# Editing a minibinder against a glyoxalase-family protein

The target was a glyoxalase/bleomycin resistance protein/dioxygenase from Gammaproteobacteria. Its binding site lay mostly on β-strands, which offered backbone for pairing and a mixed surface of hydrophobic, polar and charged side chains.

Target sequence: MQFNHFNLEVPADQLDKVKQFYQQVFGWREGDRPAFSRPGYWLYEGDLPILHLVQHRGGQTAAGNGALNHLAFRTSQLAAFRNTLDKLNIPYRQVILADAGISQLFFHDPTGLKLEVNGPAL

Starting minibinder, 65 residues: DEELSDAERATARKMLEAFKRLGITVEAHRPKNPEFSVDDLRWMADSAVPFMPPRRAAELMRAVQ

The two are predicted to dock like this:
Amino acid sequence: MQFNHFNLEVPADQLDKVKQFYQQVFGWREGDRPAFSRPGYWLYEGDLPILHLVQHRGGQTAAGNGALNHLAFRTSQLAAFRNTLDKLNIPYRQVILADAGISQLFFHDPTGLKLEVNGPAL
Amino acid sequence: DEELSDAERATARKMLEAFKRLGITVEAHRPKNPEFSVDDLRWMADSAVPFMPPRRAAELMRAVQ
């Protein structure tokens, strides 16, 4: 079994901001999306539409994530990723596990979703 | 960033000392609040334990409970 995608439902006035965050921070690109009735985007990592963005149906308050606490991604290019966070002035926290040779970066997307990116120690 | 009570600050300081004793470096970059919340420390601990030897992982998790 392999991870395929995650879906974010965001208010209409945040849809482009969230798209731009994932484009700038993760380097994902907008690509083909079926003609759904709700406005949205599919963002691709290579050939995989790994993130589905869709406009939230109502003007409801931002809901919590249910049982979901955070998402974590692995990269072999952690130094470049950290430089991207620095250039974009995105707040983050760093954990260094020197014995394991791993560093972890902890930050949030524009909706408040907790994100982690980890890789070889910096 | 939430403002921390004095009780939460004291708990977070004890948790940070456990990270330090276990050789785990914790840094903040451009924080909205320079203090670490208990929730932040639990998040970082949960994410670190898969990379730690089991005894050290158990010690860290006890420290952030």

In the starting complex, binder residues T25, E27 and H29 formed backbone hydrogen bonds with target I96, Q94 and Y92, pairing strand with strand. The binder's second helix laid W43 and M44 against target F106 and its neighbours, while binder F36 and D40 met target R93. Farther along, binder F51 rested on target L97, I102 and Q104.

All structures were predicted, and every effect reflects a model's assessment of the interface, not a measurement. Each trial applied edits to the best design so far, called the template.

## Trial 1: A28E/D39E

The edits A28E/D39E made the modelled interaction much weaker. Binder A28 had only grazed target Y92 and R93, and binder D39 had formed a salt bridge with target K114. The variant could not be placed reliably, so its contacts are unknown. A long glutamate may have been hard to accommodate at strand position 28, but either edit could have been responsible. The starting design remained the template.

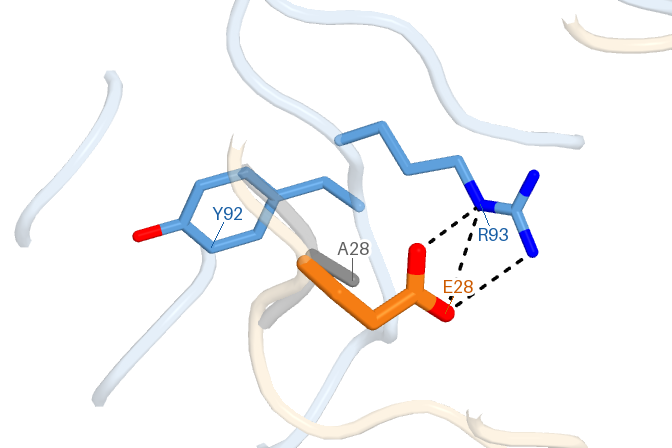
Binder edit A28E near target Y92 and R93, with the old side chain in gray, the new one in orange and target residues in blue. Each close-up shows one of several predicted models, with close polar atoms joined by dashes; the text counts only contacts that most of the models share.

## Trial 2: E27I/P50E

With E27I/P50E, the modelled interaction got stronger. Binder I27 kept the backbone pairing with target Q94 and packed against that residue instead of making a side-chain hydrogen bond. Binder H29 gained a hydrogen bond to target Q94. In the loop after the second helix, where proline had made no lasting contact, binder E50 formed a salt bridge with target R74.

Both the new charge pair and isoleucine's preference for strands could have helped. This variant became the template.

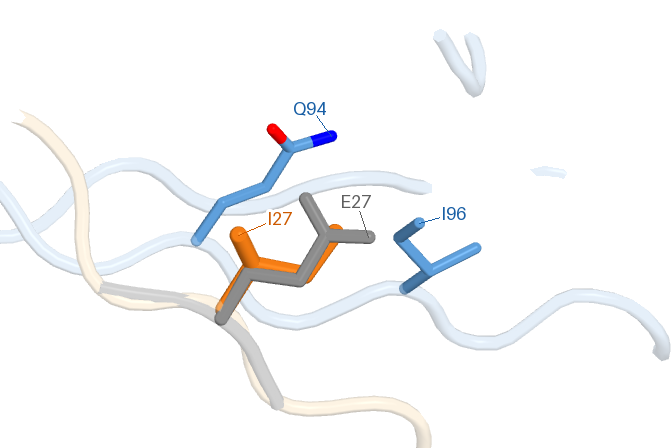
Binder edit E27I beside target Q94 and I96.

## Trial 3: E50R/F51L

The modelled interaction weakened after E50R/F51L, and the template was kept. Binder R50 lost the salt bridge to target R74, as expected when an acid gives way to a positive side chain. Binder L51 still touched target L97, I102 and Q104, though leucine offers less surface than phenylalanine. The charge reversal was the more visible cause, but looser packing may have contributed.

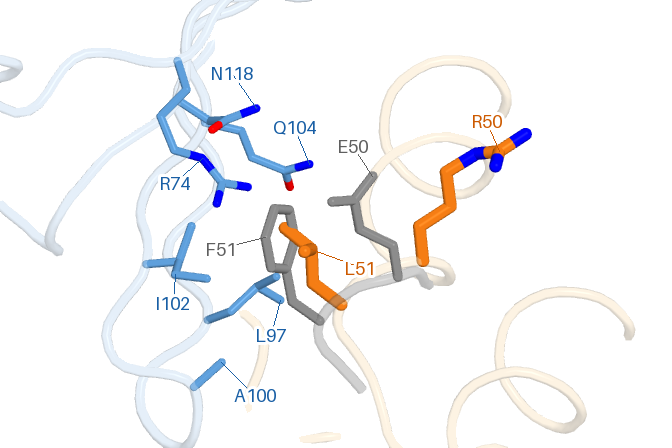
Binder edits E50R/F51L among target R74, L97, I102 and Q104.

## Trial 4: I27A/D40A

Introducing I27A/D40A gave a weaker modelled interaction. Binder A27 preserved the strand pairing but no longer packed against target Q94. On the second helix, binder A40 touched target R93 without being able to pair with its charge. Hydrogen bonds from binder H29 to target Q94 and from the binder N33 backbone to target R93 also disappeared. Either truncation could explain the loss, and neither was kept.

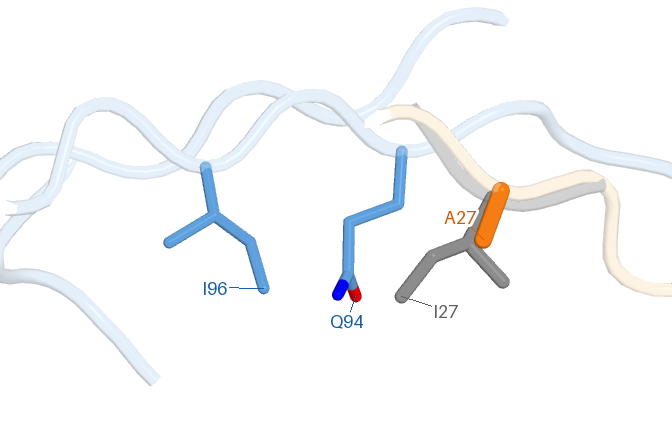
Binder edit I27A beside target Q94 and I96.

## Trial 5: V26Y/F36E

V26Y/F36E weakened the modelled interaction and was discarded. On the binder strand, V26 had lightly brushed target Q94 and V95, whereas Y26 packed and hydrogen-bonded with target R93. Binder loop residue E36 added a salt bridge to the same arginine.

However, the backbones of binder N33 and E35 lost their hydrogen bonds to target R93, and the positive binder R30 now lay close to it. The new polar contacts apparently did not repay the disturbance to this loop.

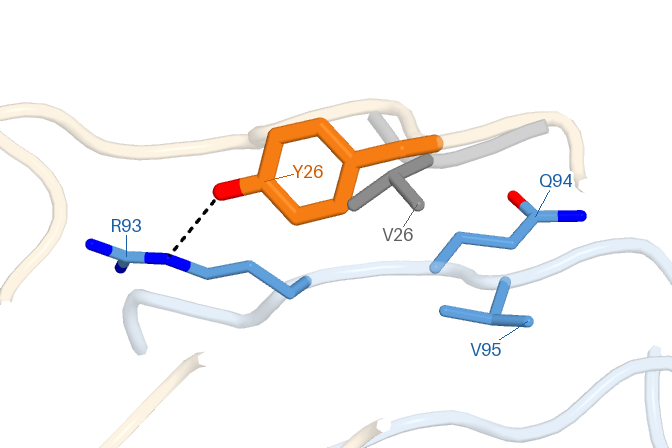
Binder edit V26Y near target R93, Q94 and V95.

## Trial 6: I27E/M44F

After I27E/M44F, the modelled interaction was about the same. Restoring binder E27 brought back its side-chain hydrogen bond to target Q94, while binder H29 lost its own. On the second helix, binder F44 covered target R93, V95 and F106, as methionine had. Both edits may have been nearly neutral, or their effects may have cancelled. The template retained I27 and M44.

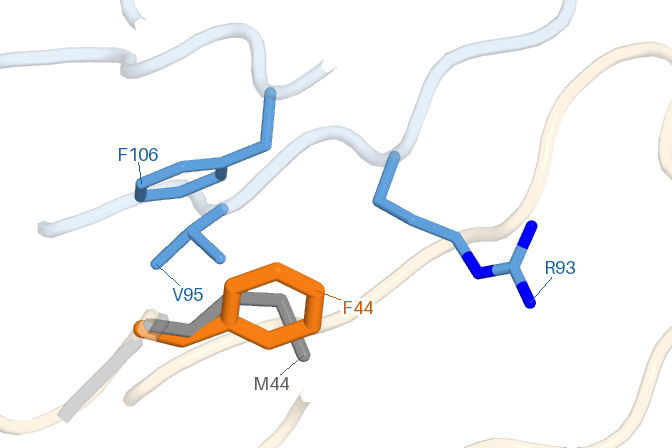
Binder edit M44F against target R93, V95 and F106.

## Trial 7: V26T/F51M

A much weaker modelled interaction followed V26T/F51M. Binder T26, like valine, scarcely reached target Q94 and V95. Binder M51 kept the phenylalanine's partners and added target N118, while the binder N33 backbone lost its hydrogen bond to target R93. These modest differences do not explain so large a decline. A flexible chain may have been a poor substitute for the ring at 51, or a hydroxyl may have been unsuitable at 26. The template was unchanged.

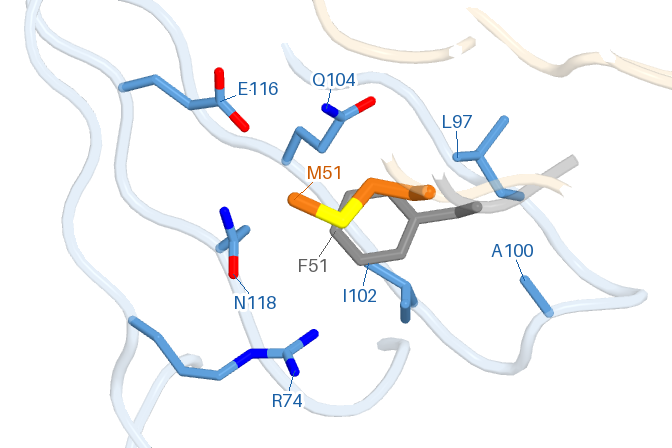
Binder edit F51M among target L97, I102, Q104 and N118.

## Trial 8: F36Y/M44F

The pair F36Y/M44F left the modelled interaction weaker and was not adopted. Binder Y36 still lay against target R93 and binder F44 kept the methionine's partners, but neighbouring W43 lost contact with target L115. Because M44F had appeared in trial 6 without a net cost, the added hydroxyl at 36 is a plausible cause. That inference is tentative, since I27E could have masked a penalty in the earlier trial.

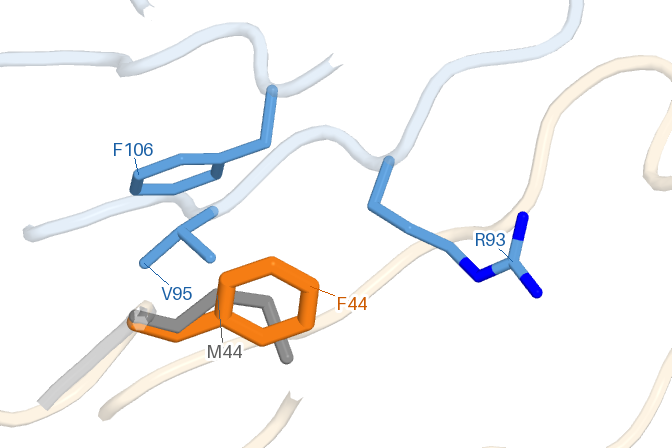
Binder edit M44F with target R93, V95 and F106.

## Trial 9: F36Q/A48G

With F36Q/A48G, the modelled interaction became much weaker. In the template, binder F36 packed against target R93 and binder A48 against target L97. No dependable arrangement was predicted for the variant. Glutamine removed a flat aromatic surface, while glycine removed a methyl group and tends to destabilize helices, so either could have undermined the fit. Both edits were dropped.

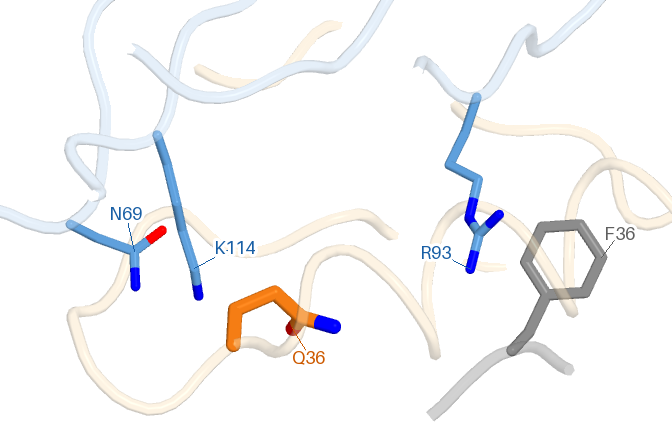
Binder edit F36Q near target N69, R93 and K114, with the variant laid onto the earlier design's pose.

## Trial 10: H29F/F51Y

H29F/F51Y greatly weakened the modelled interaction, so the template stood. Binder F29 kept the backbone pairing with target Y92 and packed against Y92 and Q94, but lacked histidine's side-chain hydrogen bonds to them. Binder Y51 retained its packing and gained hydrogen bonds to target R74 and N118. The lost bonds at 29 may have mattered more, or the hydroxyl at 51 may have given up better interactions with water than it gained.

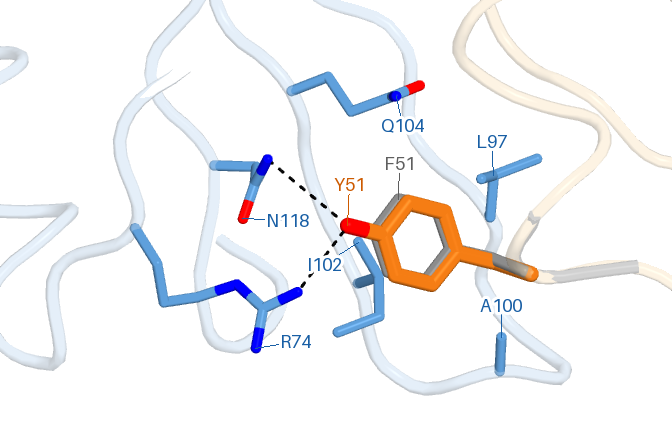
Binder edit F51Y among target R74, L97, I102, Q104 and N118.

## Trial 11: A28S/D40E

The modelled interaction grew stronger with A28S/D40E. Binder A28 had simply packed against target R93, whereas S28 formed a hydrogen bond to it. Binder E40 maintained the salt bridge to that arginine with a side chain one carbon longer. An arginine can donate hydrogen bonds in several directions, so a small hydroxyl on the strand and a longer acid on the helix may have surrounded it more effectively. Both edits entered the template, their separate contributions unresolved.

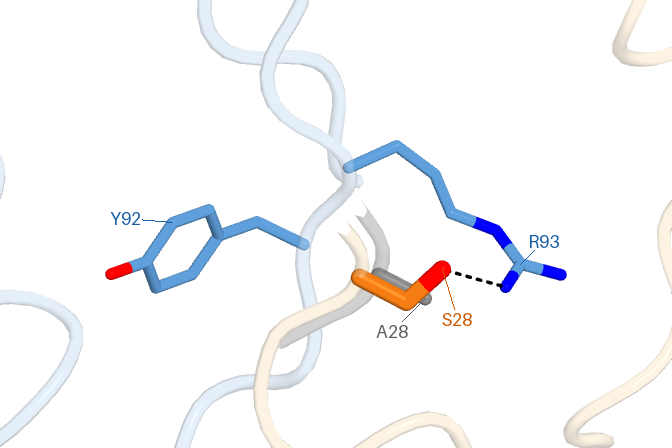
Binder edit A28S near target Y92 and R93.

## Trial 12: K20E/R30D

K20E/R30D strengthened the modelled interaction and was carried forward. Position 20, on the binder's first helix, made no persistent target contact with either side chain. In the loop after the strand, binder R30 had hydrogen-bonded to target N89, whereas D30 packed against target P91. Binder S47 lost its hydrogen bond to target H70.

The contacts offer no clear explanation. Both edits replaced positive charge with negative, which may have suited a site bearing target R74, R93 and K114.

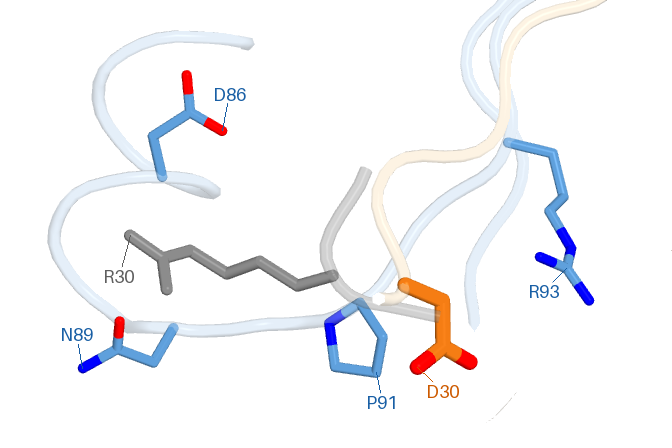
Binder edit R30D near target D86, N89, P91 and R93.

## Trial 13: E3V/R56A

E3V/R56A left the modelled interaction essentially unchanged. Binder position 3 had no stable target contact before or after the edit. On the third helix, binder A56 gave up the salt bridge to target D99, suggesting that this pair contributed little, perhaps because water competed for both charges. The template stayed as it was.

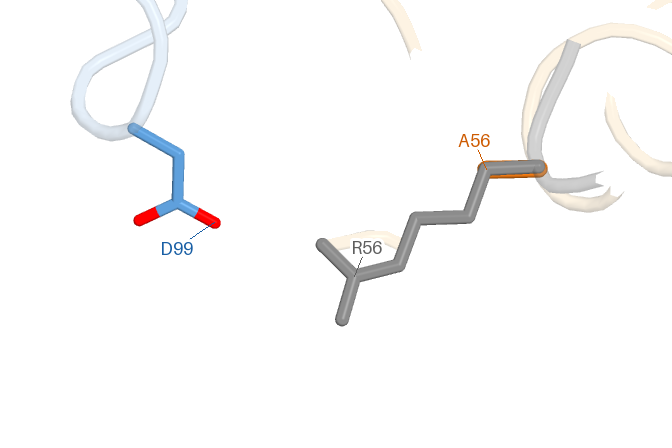
Binder edit R56A near target D99.

## Trial 14: E17R/V38S

The modelled interaction held roughly steady with E17R/V38S, and the edits were not retained. These positions, on the binder's first and second helices, made no consistent target contact in either design. The salt bridge between binder D39 and target K114 disappeared without an evident penalty, so it too may have been dispensable.

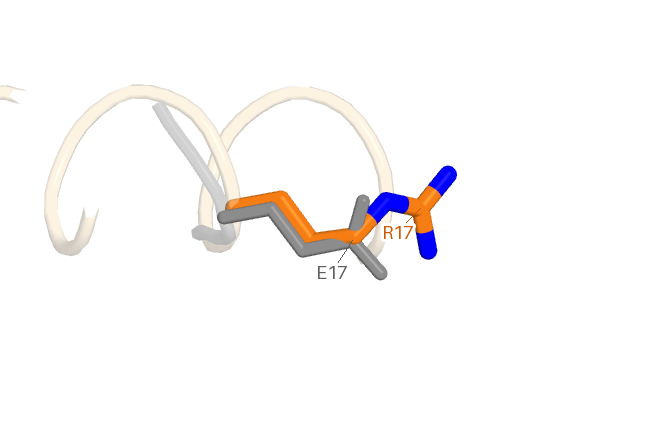
Binder edit E17R, with no target residue close enough to be drawn.

## Trial 15: W43L/A48D

The edits W43L/A48D produced a weaker modelled interaction. Binder W43 had spread across target H70, F106, H108, K114 and L115, and the smaller leucine no longer reached H108 or L115. Binder D48 gained a hydrogen bond to target Q104, while the binder S47 backbone lost one to the same residue. Reduced coverage and a charge placed against hydrophobic target L97 were both plausible costs. Neither helix edit was kept.

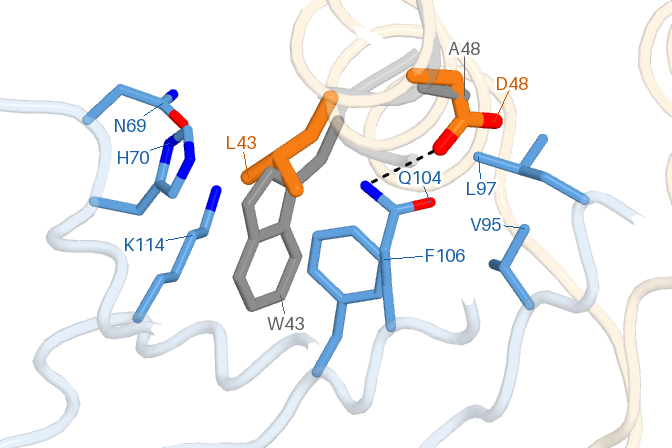
Binder edits W43L/A48D among target H70, L97, Q104, F106 and K114.

## Trial 16: A48H/R56K

After A48H/R56K, the modelled interaction was much weaker. Binder K56 preserved the salt bridge to target D99. Binder H48 still touched target L97, additionally reaching V95 and hydrogen-bonding to Q104, but along the same helix binder D39 and W43 lost contact with target K114 and L115, respectively. Given the tolerance at 56 in trial 13, the likelier explanation is that the bulky histidine disturbed the seating of the helix. The variant was set aside.

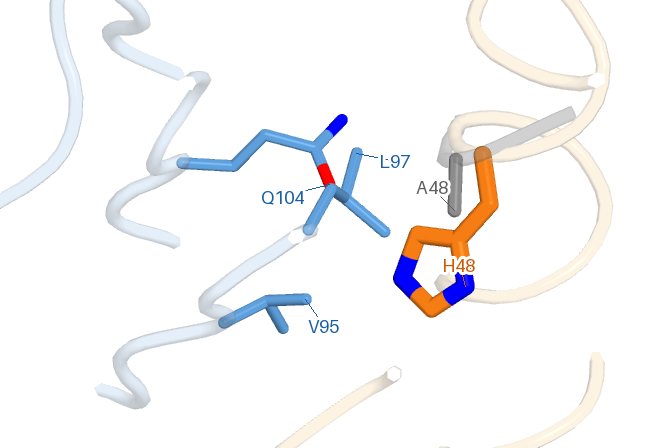
Binder edit A48H against target V95, L97 and Q104.

## Trial 17: I24V/H29D

I24V/H29D made the modelled interaction weaker and did not replace the template. Binder V24 still met target L97, with a smaller side chain. Binder D29 retained its backbone pairing and packing with target Y92 but lost the side-chain hydrogen bonds to Y92 and Q94. The same bonds had vanished in trial 10, which supports a role for histidine, although neither trial changed it alone.

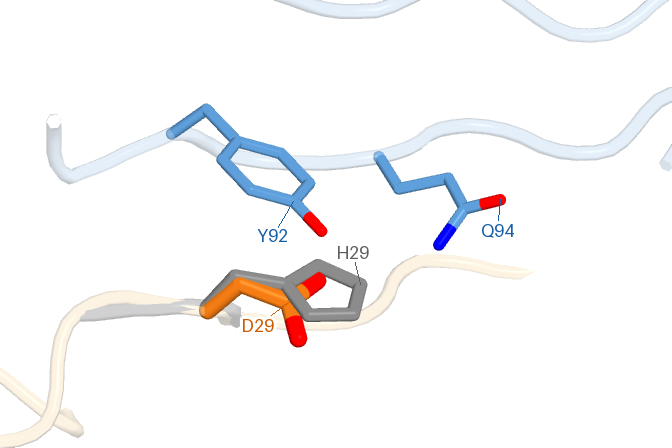
Binder edit H29D beside target Y92 and Q94.

## Trial 18: T25M/R56H

Little changed in the modelled interaction with T25M/R56H, and the template was retained. Binder M25 kept both the backbone hydrogen bond and the packing with target I96, consistent with a strand position that did not specifically need threonine. Binder H56 lost the salt bridge to target D99, again without an apparent cost.

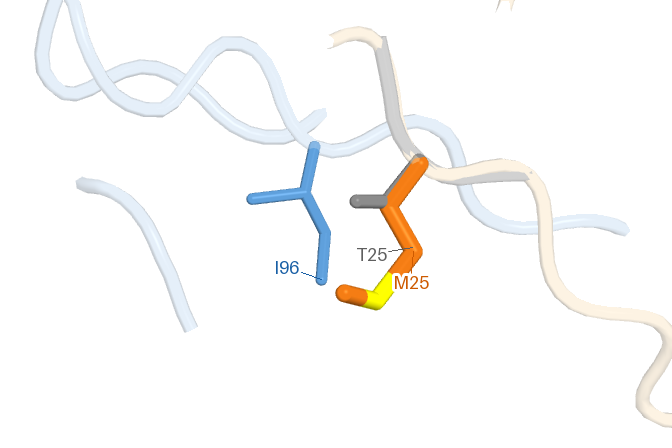
Binder edit T25M beside target I96.

## The combined edits: K20E/E27I/A28S/R30D/D40E/P50E

The best design was the template established in trial 12, which also carried the edits from trials 2 and 11. Its modelled interaction was much stronger than that of the starting design, and its interface was predicted with confidence.

Final sequence: DEELSDAERATARKMLEAFERLGITVISHDPKNPEFSVDELRWMADSAVEFMPPRRAAELMRAVQ

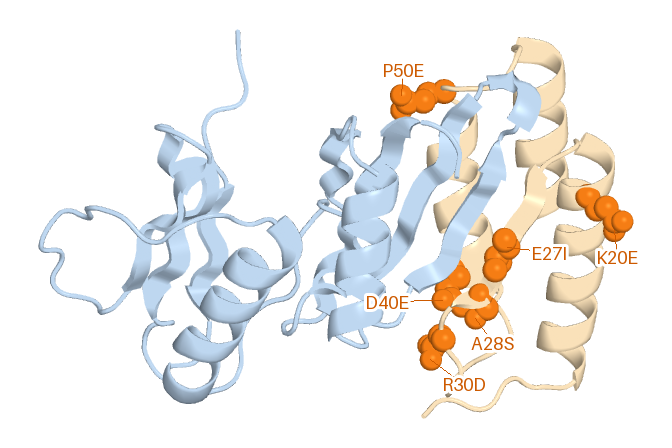
The whole final complex, with the target in pale blue, the binder in pale orange and side chains that differ from the start as orange spheres.

## What the predictions favored

Because edits came in pairs, preferences at single positions remain inferences. The predictions favored a binder strand paired with target Y92, Q94 and I96, carrying a hydrogen-bonding histidine at 29. Isoleucine suited position 27, although glutamate appeared tolerable. Around target R93, they favored a small hydroxyl at binder position 28, phenylalanine at 36, glutamate at 40 and an undisturbed loop backbone at 33 and 35.

Across the target's hydrophobic surface, the preferred binder offered a broad tryptophan at 43, a nonpolar residue such as methionine at 44, a compact alanine at 48 and phenylalanine at 51. An acid at 50 complemented target R74, and acids at 20 and 30 were jointly favorable. Binder positions 25 and 56 appeared permissive.

The predictions argued against positive charge at binder position 50, removal of the acid at 40, shrinking 43, replacing the rings at 29, 36 or 51, and putting glycine, charge or bulk at 48. Edits at 26 and glutamate at 28 appeared only in variants predicted to be weaker. Added hydrogen bonds often failed to help, and the favored designs gained polar contacts while keeping the aromatic packing in place.